# A nanobody along the strands of a Fic family protein

An asparagine stood out on the target, a Fic family protein from Lachnospiraceae (possibly a single domain of it). Set in a short strand, it met both the framework and the CDR3 loop of a 119-residue nanobody.

Target sequence: MFGGGAILAFCSLPHSKAEIAEHCGYKSTKNFTKKYLRPLLDSGALNMTVPDKPNSRNQKYIAAHTK

Starting nanobody: QVQLQESGGGLVQAGGSLRLSCAASGTISSIYPMGWYRQAPGKQREWVAGIYSGGNTVYADFVKGRFTISRDNAKNTVFLQMNSLKPEDTAVYYCNRMGGYRAFKKNPWGKGTQVTVSS

Here is the predicted structure of the unmutated complex.
């Protein structure tokens, strides 16, 4: 189950790329950041917990807004 | 142009408390969700806590109920109450809006406020 809304709802608490992919039922993480996370980061809807290093292995993502 | 000024840091013993303040010029703190971040020497800057426009709050796992973020929109000020401080909380603390990769490009970081926790 995939879409920007589902990712943002899941990230009401911080989650890693792997956790997000697993929650959304995505078996492959190839290009996952570019395809699904980057648009949300570019729009400002998603926030990084390690803002200075986008590719940090410790990176998690948190929604920047709540409903 | 938005200006962010952090204050309230200092030297405290482990178990102590500090209250940080973030004065924001303009409307940034009334419009955008705001966050506290920290950077220890030799480490990456990391998100600590956030407060959304509606007042809901969210915290990094390492906070474990020890910190409380709050906001006074009338004064364009965001606070971080830090209790039960540990030596590993030693860092420079920064505030900024949350908003992804481009938010930080548009909103330069302030100078931060140093928090030092001795054992």
């Amino acid at each position: 189950m995939f879409g920007g809304g589902a990712i943002l709802a899941f990230c009401s608490l911080p989650h890693s790329k792997a956790e997000i992919a697993e929650h959304c039922g995505y078996k492959s993480t190839k290009n996952f950041t570019k395809k699904y996370l980057r648009p949300l980061l570019d729009s400002g809807a998603l926030n990084m917990t390690v803002p200075d290093k986008p590719n940090s292995r410790n990176q998690k993502y948190i929604a920047a807004h709540t409903k | 142009q938005v200006q962010l000024q952090e204050s309230g840091g200092g030297l405290v013993q482990a178990g102590g408390s500090l209250r940080l303040s973030c004065a924001a010029s303009g409307t940034i703190s009334s419009i955008y969700p705001m966050g506290w971040y920290r950077q220890a020497p030799g480490k990456q800057r990391e998100w600590v806590a956030g407060i959304y426009s509606g007042g809901n709050t969210v915290y990094a796992d390492f906070v474990k109920g020890r910190f409380t973020i709050s906001r006074d929109n009338a004064k364009n000020t965001v606070f971080l109450q830090m209790n039960s401080l540990k030596p590993e909380d030693t860092a420079v603390y920064y505030c900024n809006r949350m908003g992804g990769y481009r938010a930080f490009k548009k909103n330069p970081w302030g100078k931060g406020t140093q928090v030092t926790v001795s054992s």

Every structure here was computed, and every verdict on binding came from a prediction rather than a measurement.

That asparagine, target Asn47, hydrogen-bonded to the binder's Tyr37 and Gly99 and lay against its Met98. The framework covered target Thr49 through Lys53, while CDR1 and CDR2 met the target's tail, Ile62 through Thr66. Each step made replacements in the binder and was compared with the reference, the best design up to that point.

## The edges of the site and the asparagine

Step 1 put phenylalanine in place of Val58 in CDR2 and glutamine in place of Gly100 in CDR3. The valine had rested on target Ile62, and the glycine had shared a backbone hydrogen bond with target Leu46. Introducing the pair sharply lowered predicted affinity. No reliable bound structure emerged, so crowding by the larger side chains was only a guess.

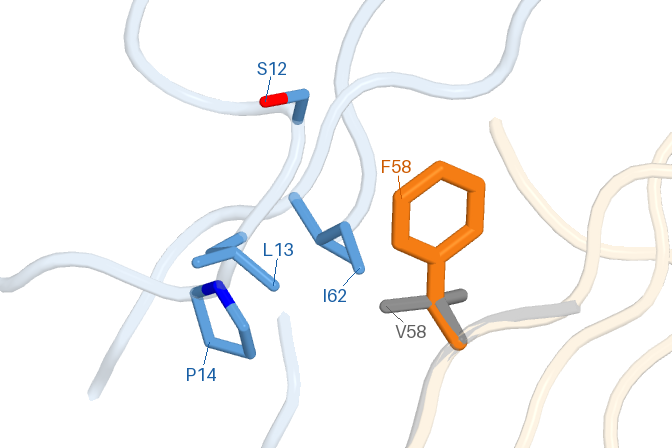
Phenylalanine (orange) in place of Val58 (gray), with target Ser12, Leu13, Pro14 and Ile62 in blue. Each close-up shows one of several predicted models, with close polar atoms joined by dashes; the description keeps to bonds found in a majority of the models.

Step 2 tried serine in place of Ile31, a CDR1 residue with no lasting target contact. The variant was predicted to enhance affinity and became the reference. Serine made no lasting contact either, though a small polar group may have suited an exposed position better than a greasy one.

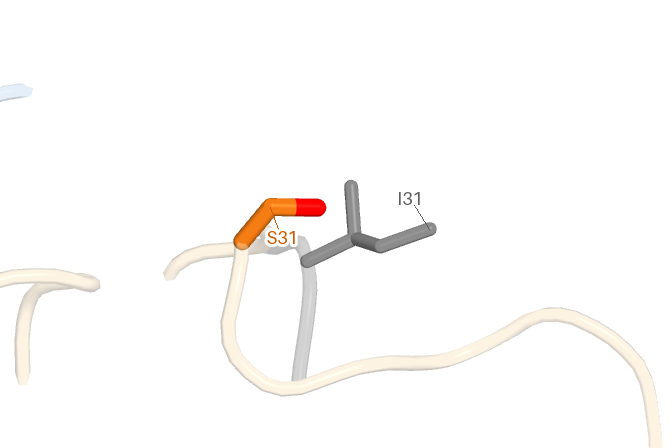
Serine in place of Ile31, with no target residue near enough to draw.

Step 3 put leucine in place of Met98, the CDR3 residue lying against target Asn47. The computed verdict was a probable large loss of affinity. The complex could not be modelled with confidence; perhaps branched leucine fitted poorly where slender, flexible methionine had lain.

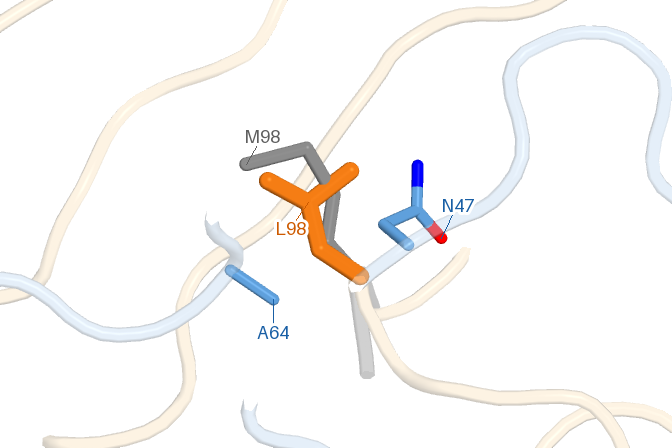
Leucine in place of Met98, beside target Asn47 and Ala64.

Step 4 combined serine in place of Gly100 with tryptophan in place of Phe104, both in CDR3. In the reference, the glycine's backbone bonded to target Leu46 and Asn47, while the phenylalanine no longer held its initial contact with target Pro51. The binder was expected to grip about as tightly as the reference, which stayed. Neither new residue engaged the target steadily, suggesting that those backbone bonds were dispensable.

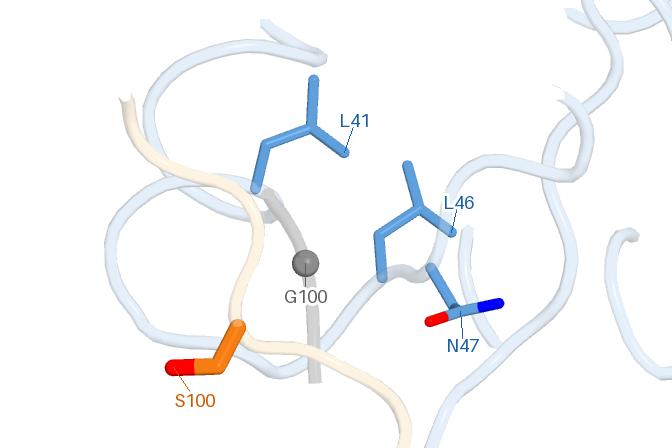
Serine in place of Gly100, near target Leu41, Leu46 and Asn47.

Step 5 put isoleucine back in place of Ser31, alanine in place of Gly99 and glycine in place of Ala103. Only Gly99, in CDR3, had held the target, through a backbone bond to Asn47. Introducing all three greatly lowered predicted affinity. That bond survived and binder Met98 gained contact with target Ala64, so the contacts did not explain the loss. Undoing step 2 plausibly contributed.

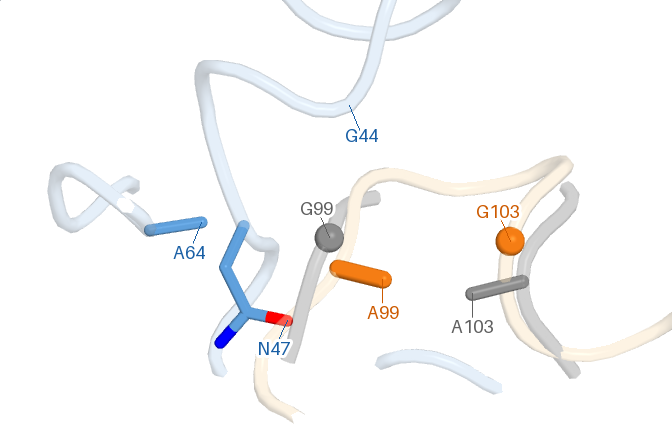
Alanine in place of Gly99 and glycine in place of Ala103, with target Gly44, Asn47 and Ala64.

## Between the strand and the tail

Step 6 brought serine in place of Pro33, phenylalanine in place of Tyr52 and tyrosine in place of Gly99, the partner of target Asn47. The CDR1 proline had leaned on target Ala64 and His65; the CDR2 tyrosine had covered those and Thr66, and bonded to the backbone of target Ala63. The combination was modelled as strongly affinity-reducing. Ser33 bonded to the backbone of target Ala64 and Tyr99 kept the Asn47 bond, but Phe52, lacking a hydroxyl, lost the bond to Ala63. Neither Ser33 nor Phe52 held target His65, which may also have mattered.

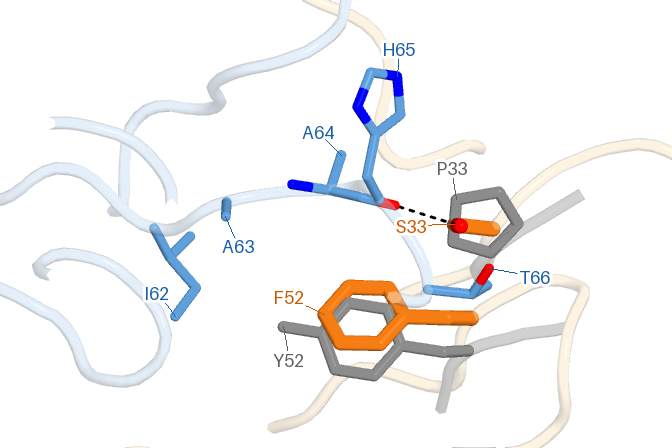
Phenylalanine in place of Tyr52 and serine in place of Pro33, along target Ile62 to Thr66.

Step 7 placed isoleucine in place of Asn56, leucine in place of Gly99 and alanine in place of Gly100. The CDR2 asparagine had grazed target Thr66, and the glycines had bonded to target Leu46 and Asn47. The prediction read as a heavy loss, with no dependable binding arrangement. Glycine permits backbone angles that other residues resist, so CDR3 may have been strained.

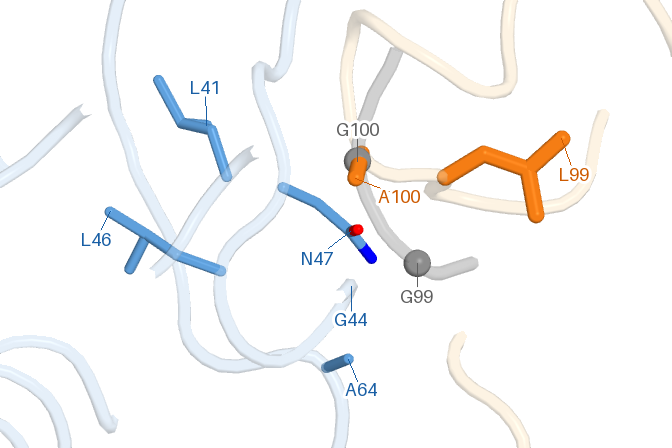
Alanine in place of Gly100 and leucine in place of Gly99, near target Leu46 and Asn47.

Step 8 tried phenylalanine in place of Met98, the neighbour of target Asn47. With this replacement, the binder was expected to grip more loosely than the reference. The ring kept that contact and reached target Ile62, but binder Arg45 stopped packing against target Asp52. A rigid ring may have nudged the framework out of position.

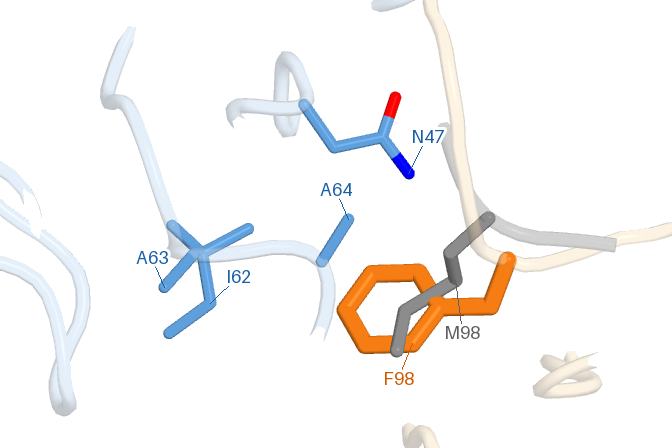
Phenylalanine in place of Met98, among target Asn47, Ile62, Ala63 and Ala64.

Step 9 put asparagine in place of Gly54 in CDR2 and glycine in place of Phe104 in CDR3, neither of which had a steady target partner. Introducing them raised predicted affinity, and both entered the reference. Asn54 settled against target Thr66, while Gly104 stayed free. Either the added contact between polar residues or the removal of an idle aromatic ring could have helped.

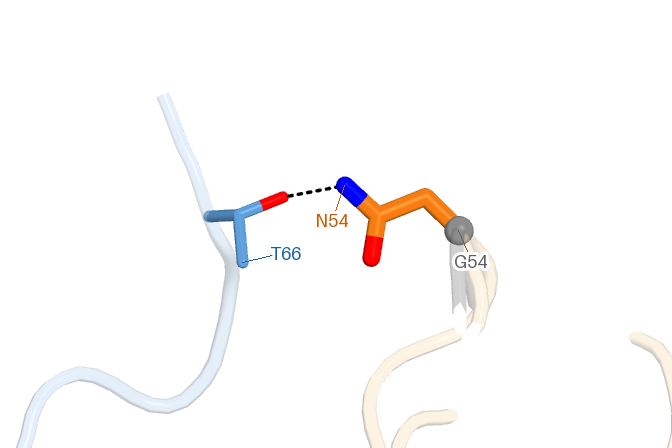
Asparagine in place of Gly54, next to target Thr66.

Step 10 changed CDR2, with leucine in place of Asn54, tryptophan in place of Asn56 and tyrosine in place of Val58. Both asparagines had met target Thr66, Asn56 only lightly, and the valine had touched target Ile62. The variant was computed to reduce affinity severely. No convincing complex formed, possibly because the tail could not accommodate so much bulk.

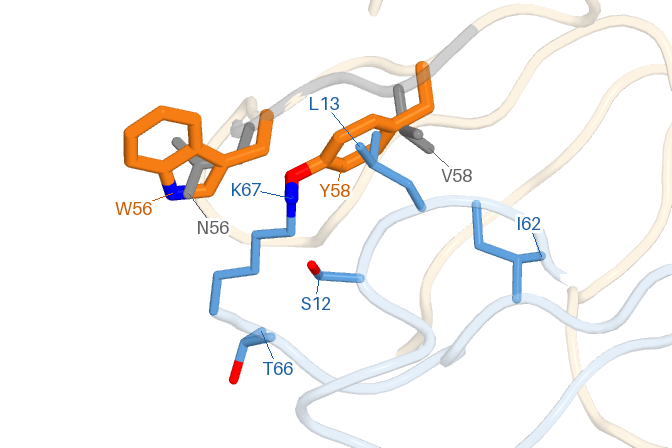
Tyrosine in place of Val58 and tryptophan in place of Asn56, near target Leu13, Ile62 and Thr66.

Step 11 paired threonine in place of Gly99 with leucine in place of Tyr101. These CDR3 residues had bonded to target Asn47 and rested on target Met48, respectively. The prediction pointed to a loss of affinity. Both contacts persisted, and Leu101 added packing and a backbone bond with target Leu41. Binder Met98, however, shifted from target Asn47 to Ile62, hinting that the loop sat less favorably despite its new contacts.

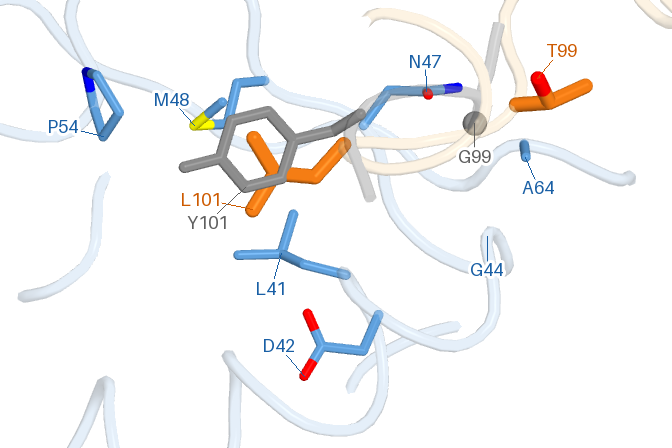
Leucine in place of Tyr101 and threonine in place of Gly99, near target Leu41, Asn47 and Met48.

Step 12 put tryptophan in place of Tyr52, which had bonded to target Ala63 and covered the tail, and phenylalanine in place of Tyr101, the partner of target Met48. The modelled grip was far looser than the reference's. Trp52 touched target Ile62, Ala64 and Thr66 without that hydrogen bond, Phe101 only skimmed the surface, and binder Pro33 lost target His65. Aromatic character alone was apparently not enough.

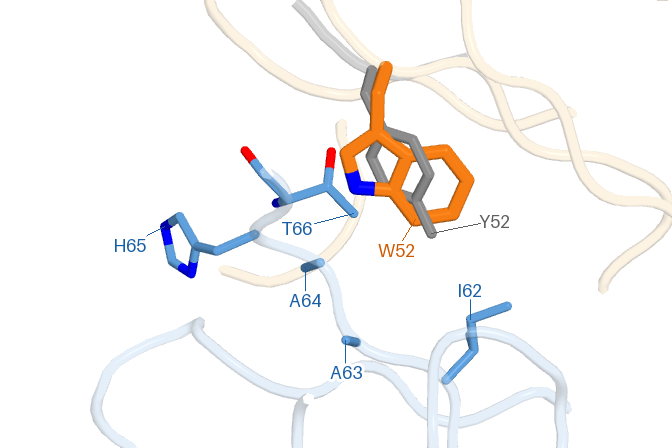
Tryptophan in place of Tyr52, along target Ile62 to Thr66.

Step 13 tested isoleucine in place of Pro33, which had sat against target Ala64 and His65. Introducing it lowered predicted affinity steeply and left no trustworthy bound structure. Proline's compact ring restrains the backbone, and it probably shaped CDR1 to fit the tail.

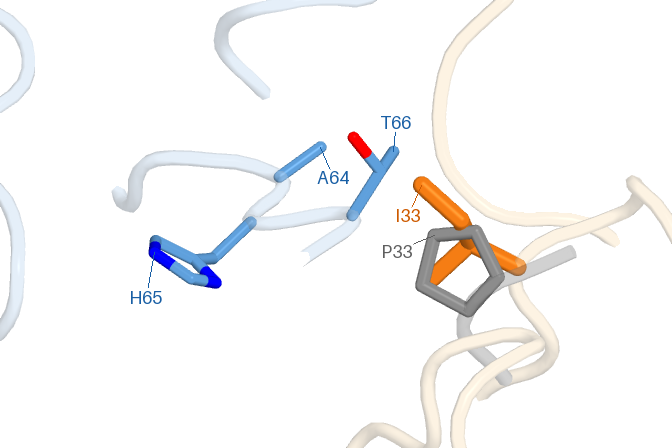
Isoleucine in place of Pro33, beside target Ala64, His65 and Thr66.

## CDR2 and the outer stretch of CDR3

Step 14 put alanine in place of Asn107, a CDR3 residue with no regular target contact. The change was predicted to reduce affinity. Alanine also stayed clear, while binder Tyr101 gained packing with target Leu41 and hydrogen bonds to target Asn47 and Met48. These gains left the decline unexplained; the asparagine may have supported the loop's own shape.

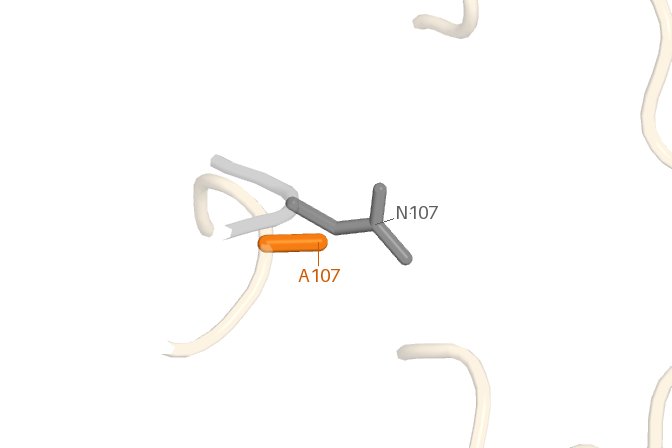
Alanine in place of Asn107, with no target residue close enough to show.

Step 15 used serine in place of both Tyr52 and Val58, which together had spanned target Ile62 to Thr66. The computed reading was a probable large drop in affinity. Both serines merely brushed the tail, and were likely too short to reach it properly.

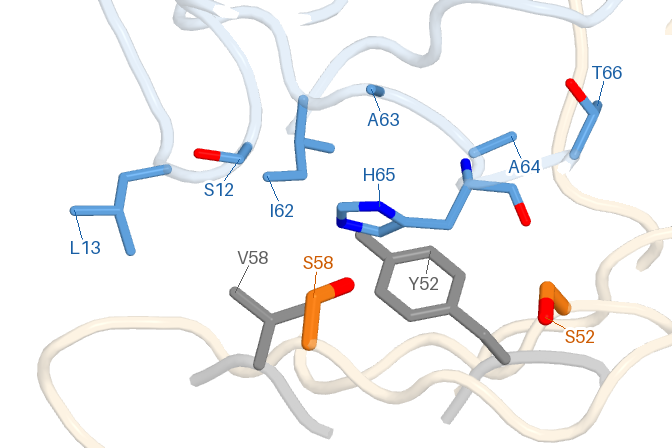
Serine in place of both Tyr52 and Val58, facing target Ser12, Leu13 and Ile62 to Thr66.

Step 16 combined isoleucine in place of Val58, tyrosine in place of Gly99 and asparagine in place of Arg102. The valine had met target Ile62, the glycine target Asn47, and the CDR3 arginine had grazed Asp42 on a target helix. The binder was expected to hold much more loosely than the reference. With no reliable placement on the target, the cause remained open.

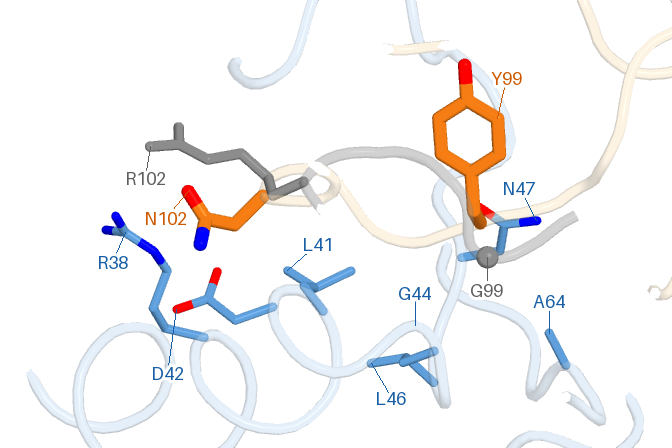
Tyrosine in place of Gly99 and asparagine in place of Arg102, near target Asp42 and Asn47.

Step 17 put glutamine in place of Asn54, tyrosine in place of Gly99 and histidine in place of Arg102. Their target partners had been Thr66, Asn47 and, faintly, Asp42. Introducing the three greatly lowered predicted affinity, again without a credible complex. Bulk at position 99 and lost positive charge at 102 were suspects shared with step 16, though neither was isolated.

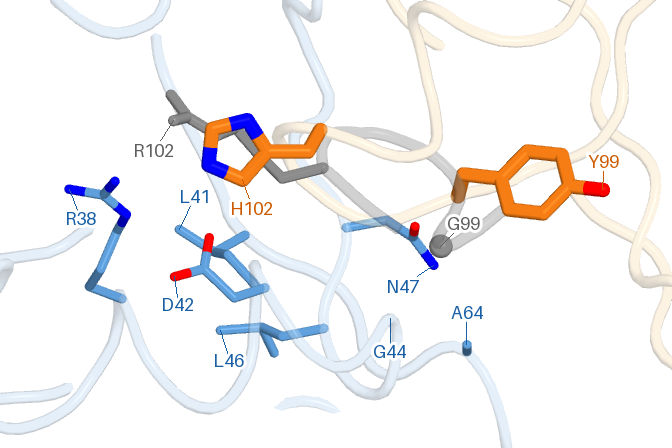
Tyrosine in place of Gly99 and histidine in place of Arg102, near target Arg38, Asp42 and Asn47.

Step 18 brought arginine in place of Tyr52, lysine in place of Arg102 and leucine in place of Lys106. The tyrosine had bonded to target Ala63 and covered Ala64 to Thr66, Arg102 had grazed target Asp42, and Lys106 in CDR3 had no steady partner. The variant was predicted to enhance affinity and became the reference.

Arg52 kept the tyrosine's contacts, and also packed against target Ser12 and bonded to its backbone. Lys102 brushed target Asp42 and Ser43, while Leu106 stayed free. Elsewhere, binder Asn56 settled onto target Thr66, binder Val58 reached target Leu13, and binder Asp61 formed a salt bridge with target Lys60. Arginine's length and several hydrogen-bond donors plausibly let it bridge two target segments, although the three replacements were never separated.

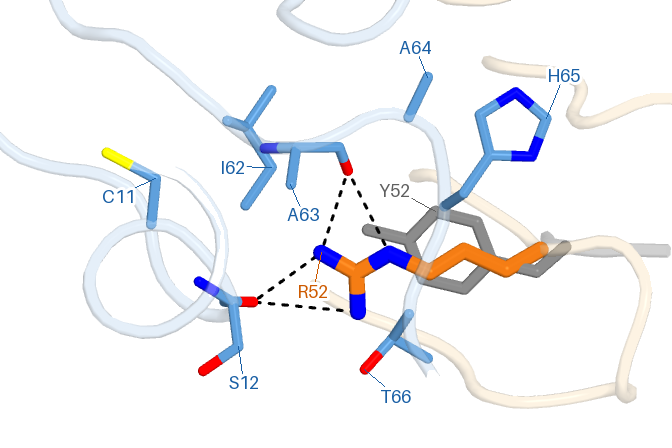
Arginine in place of Tyr52, with target Cys11, Ser12 and Ile62 to Thr66.

## The whole interface

The design from step 18 was the best overall, predicted to bind far better than the start. It carried Ser31, Arg52, Asn54, Lys102, Gly104 and Leu106.

Final nanobody: QVQLQESGGGLVQAGGSLRLSCAASGTISSSYPMGWYRQAPGKQREWVAGIRSNGNTVYADFVKGRFTISRDNAKNTVFLQMNSLKPEDTAVYYCNRMGGYKAGKLNPWGKGTQVTVSS

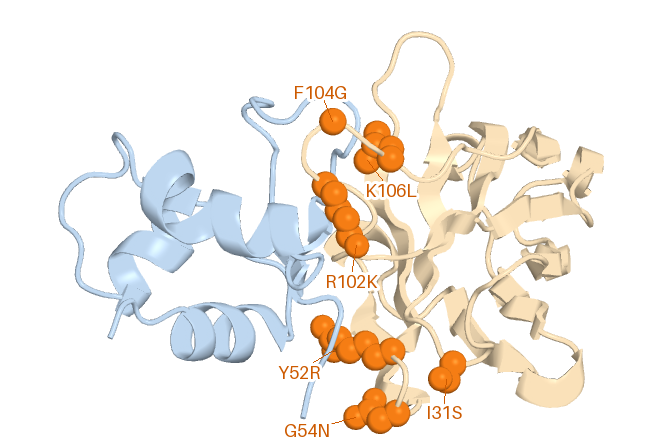
The final complex, with the target pale blue, the binder pale orange and side chains that differ from the start as orange spheres.

The predictions favored a binder that held both the target's central strand and its tail. In the framework, Tyr37 bonded to target Asn47, Trp47 paired with the backbone of target Thr49, Trp109 covered target Pro51, and Arg45 and Asp61 met opposite charges on target Asp52 and Lys60. These positions were never varied, so alternatives remained untested.

Beside target Asn47, the models preferred flexible methionine at binder position 98 to leucine or phenylalanine. They also seemed to favor glycine at 99 and tyrosine at 101: every variant altering either fared worse, though always alongside other replacements.

Along the tail, they favored proline at binder position 33, compact hydrophobic valine at 58, and a long hydrogen-bond donor at 52 that could reach the target's backbone. Of these, only the proline was tested alone. Added bulk at 58 or 99 and short serines at 52 and 58 looked like things to avoid. Extra contacts did not guarantee better predicted affinity, and residues off the interface mattered too, with the models preferring polar serine at 31 and asparagine at 107.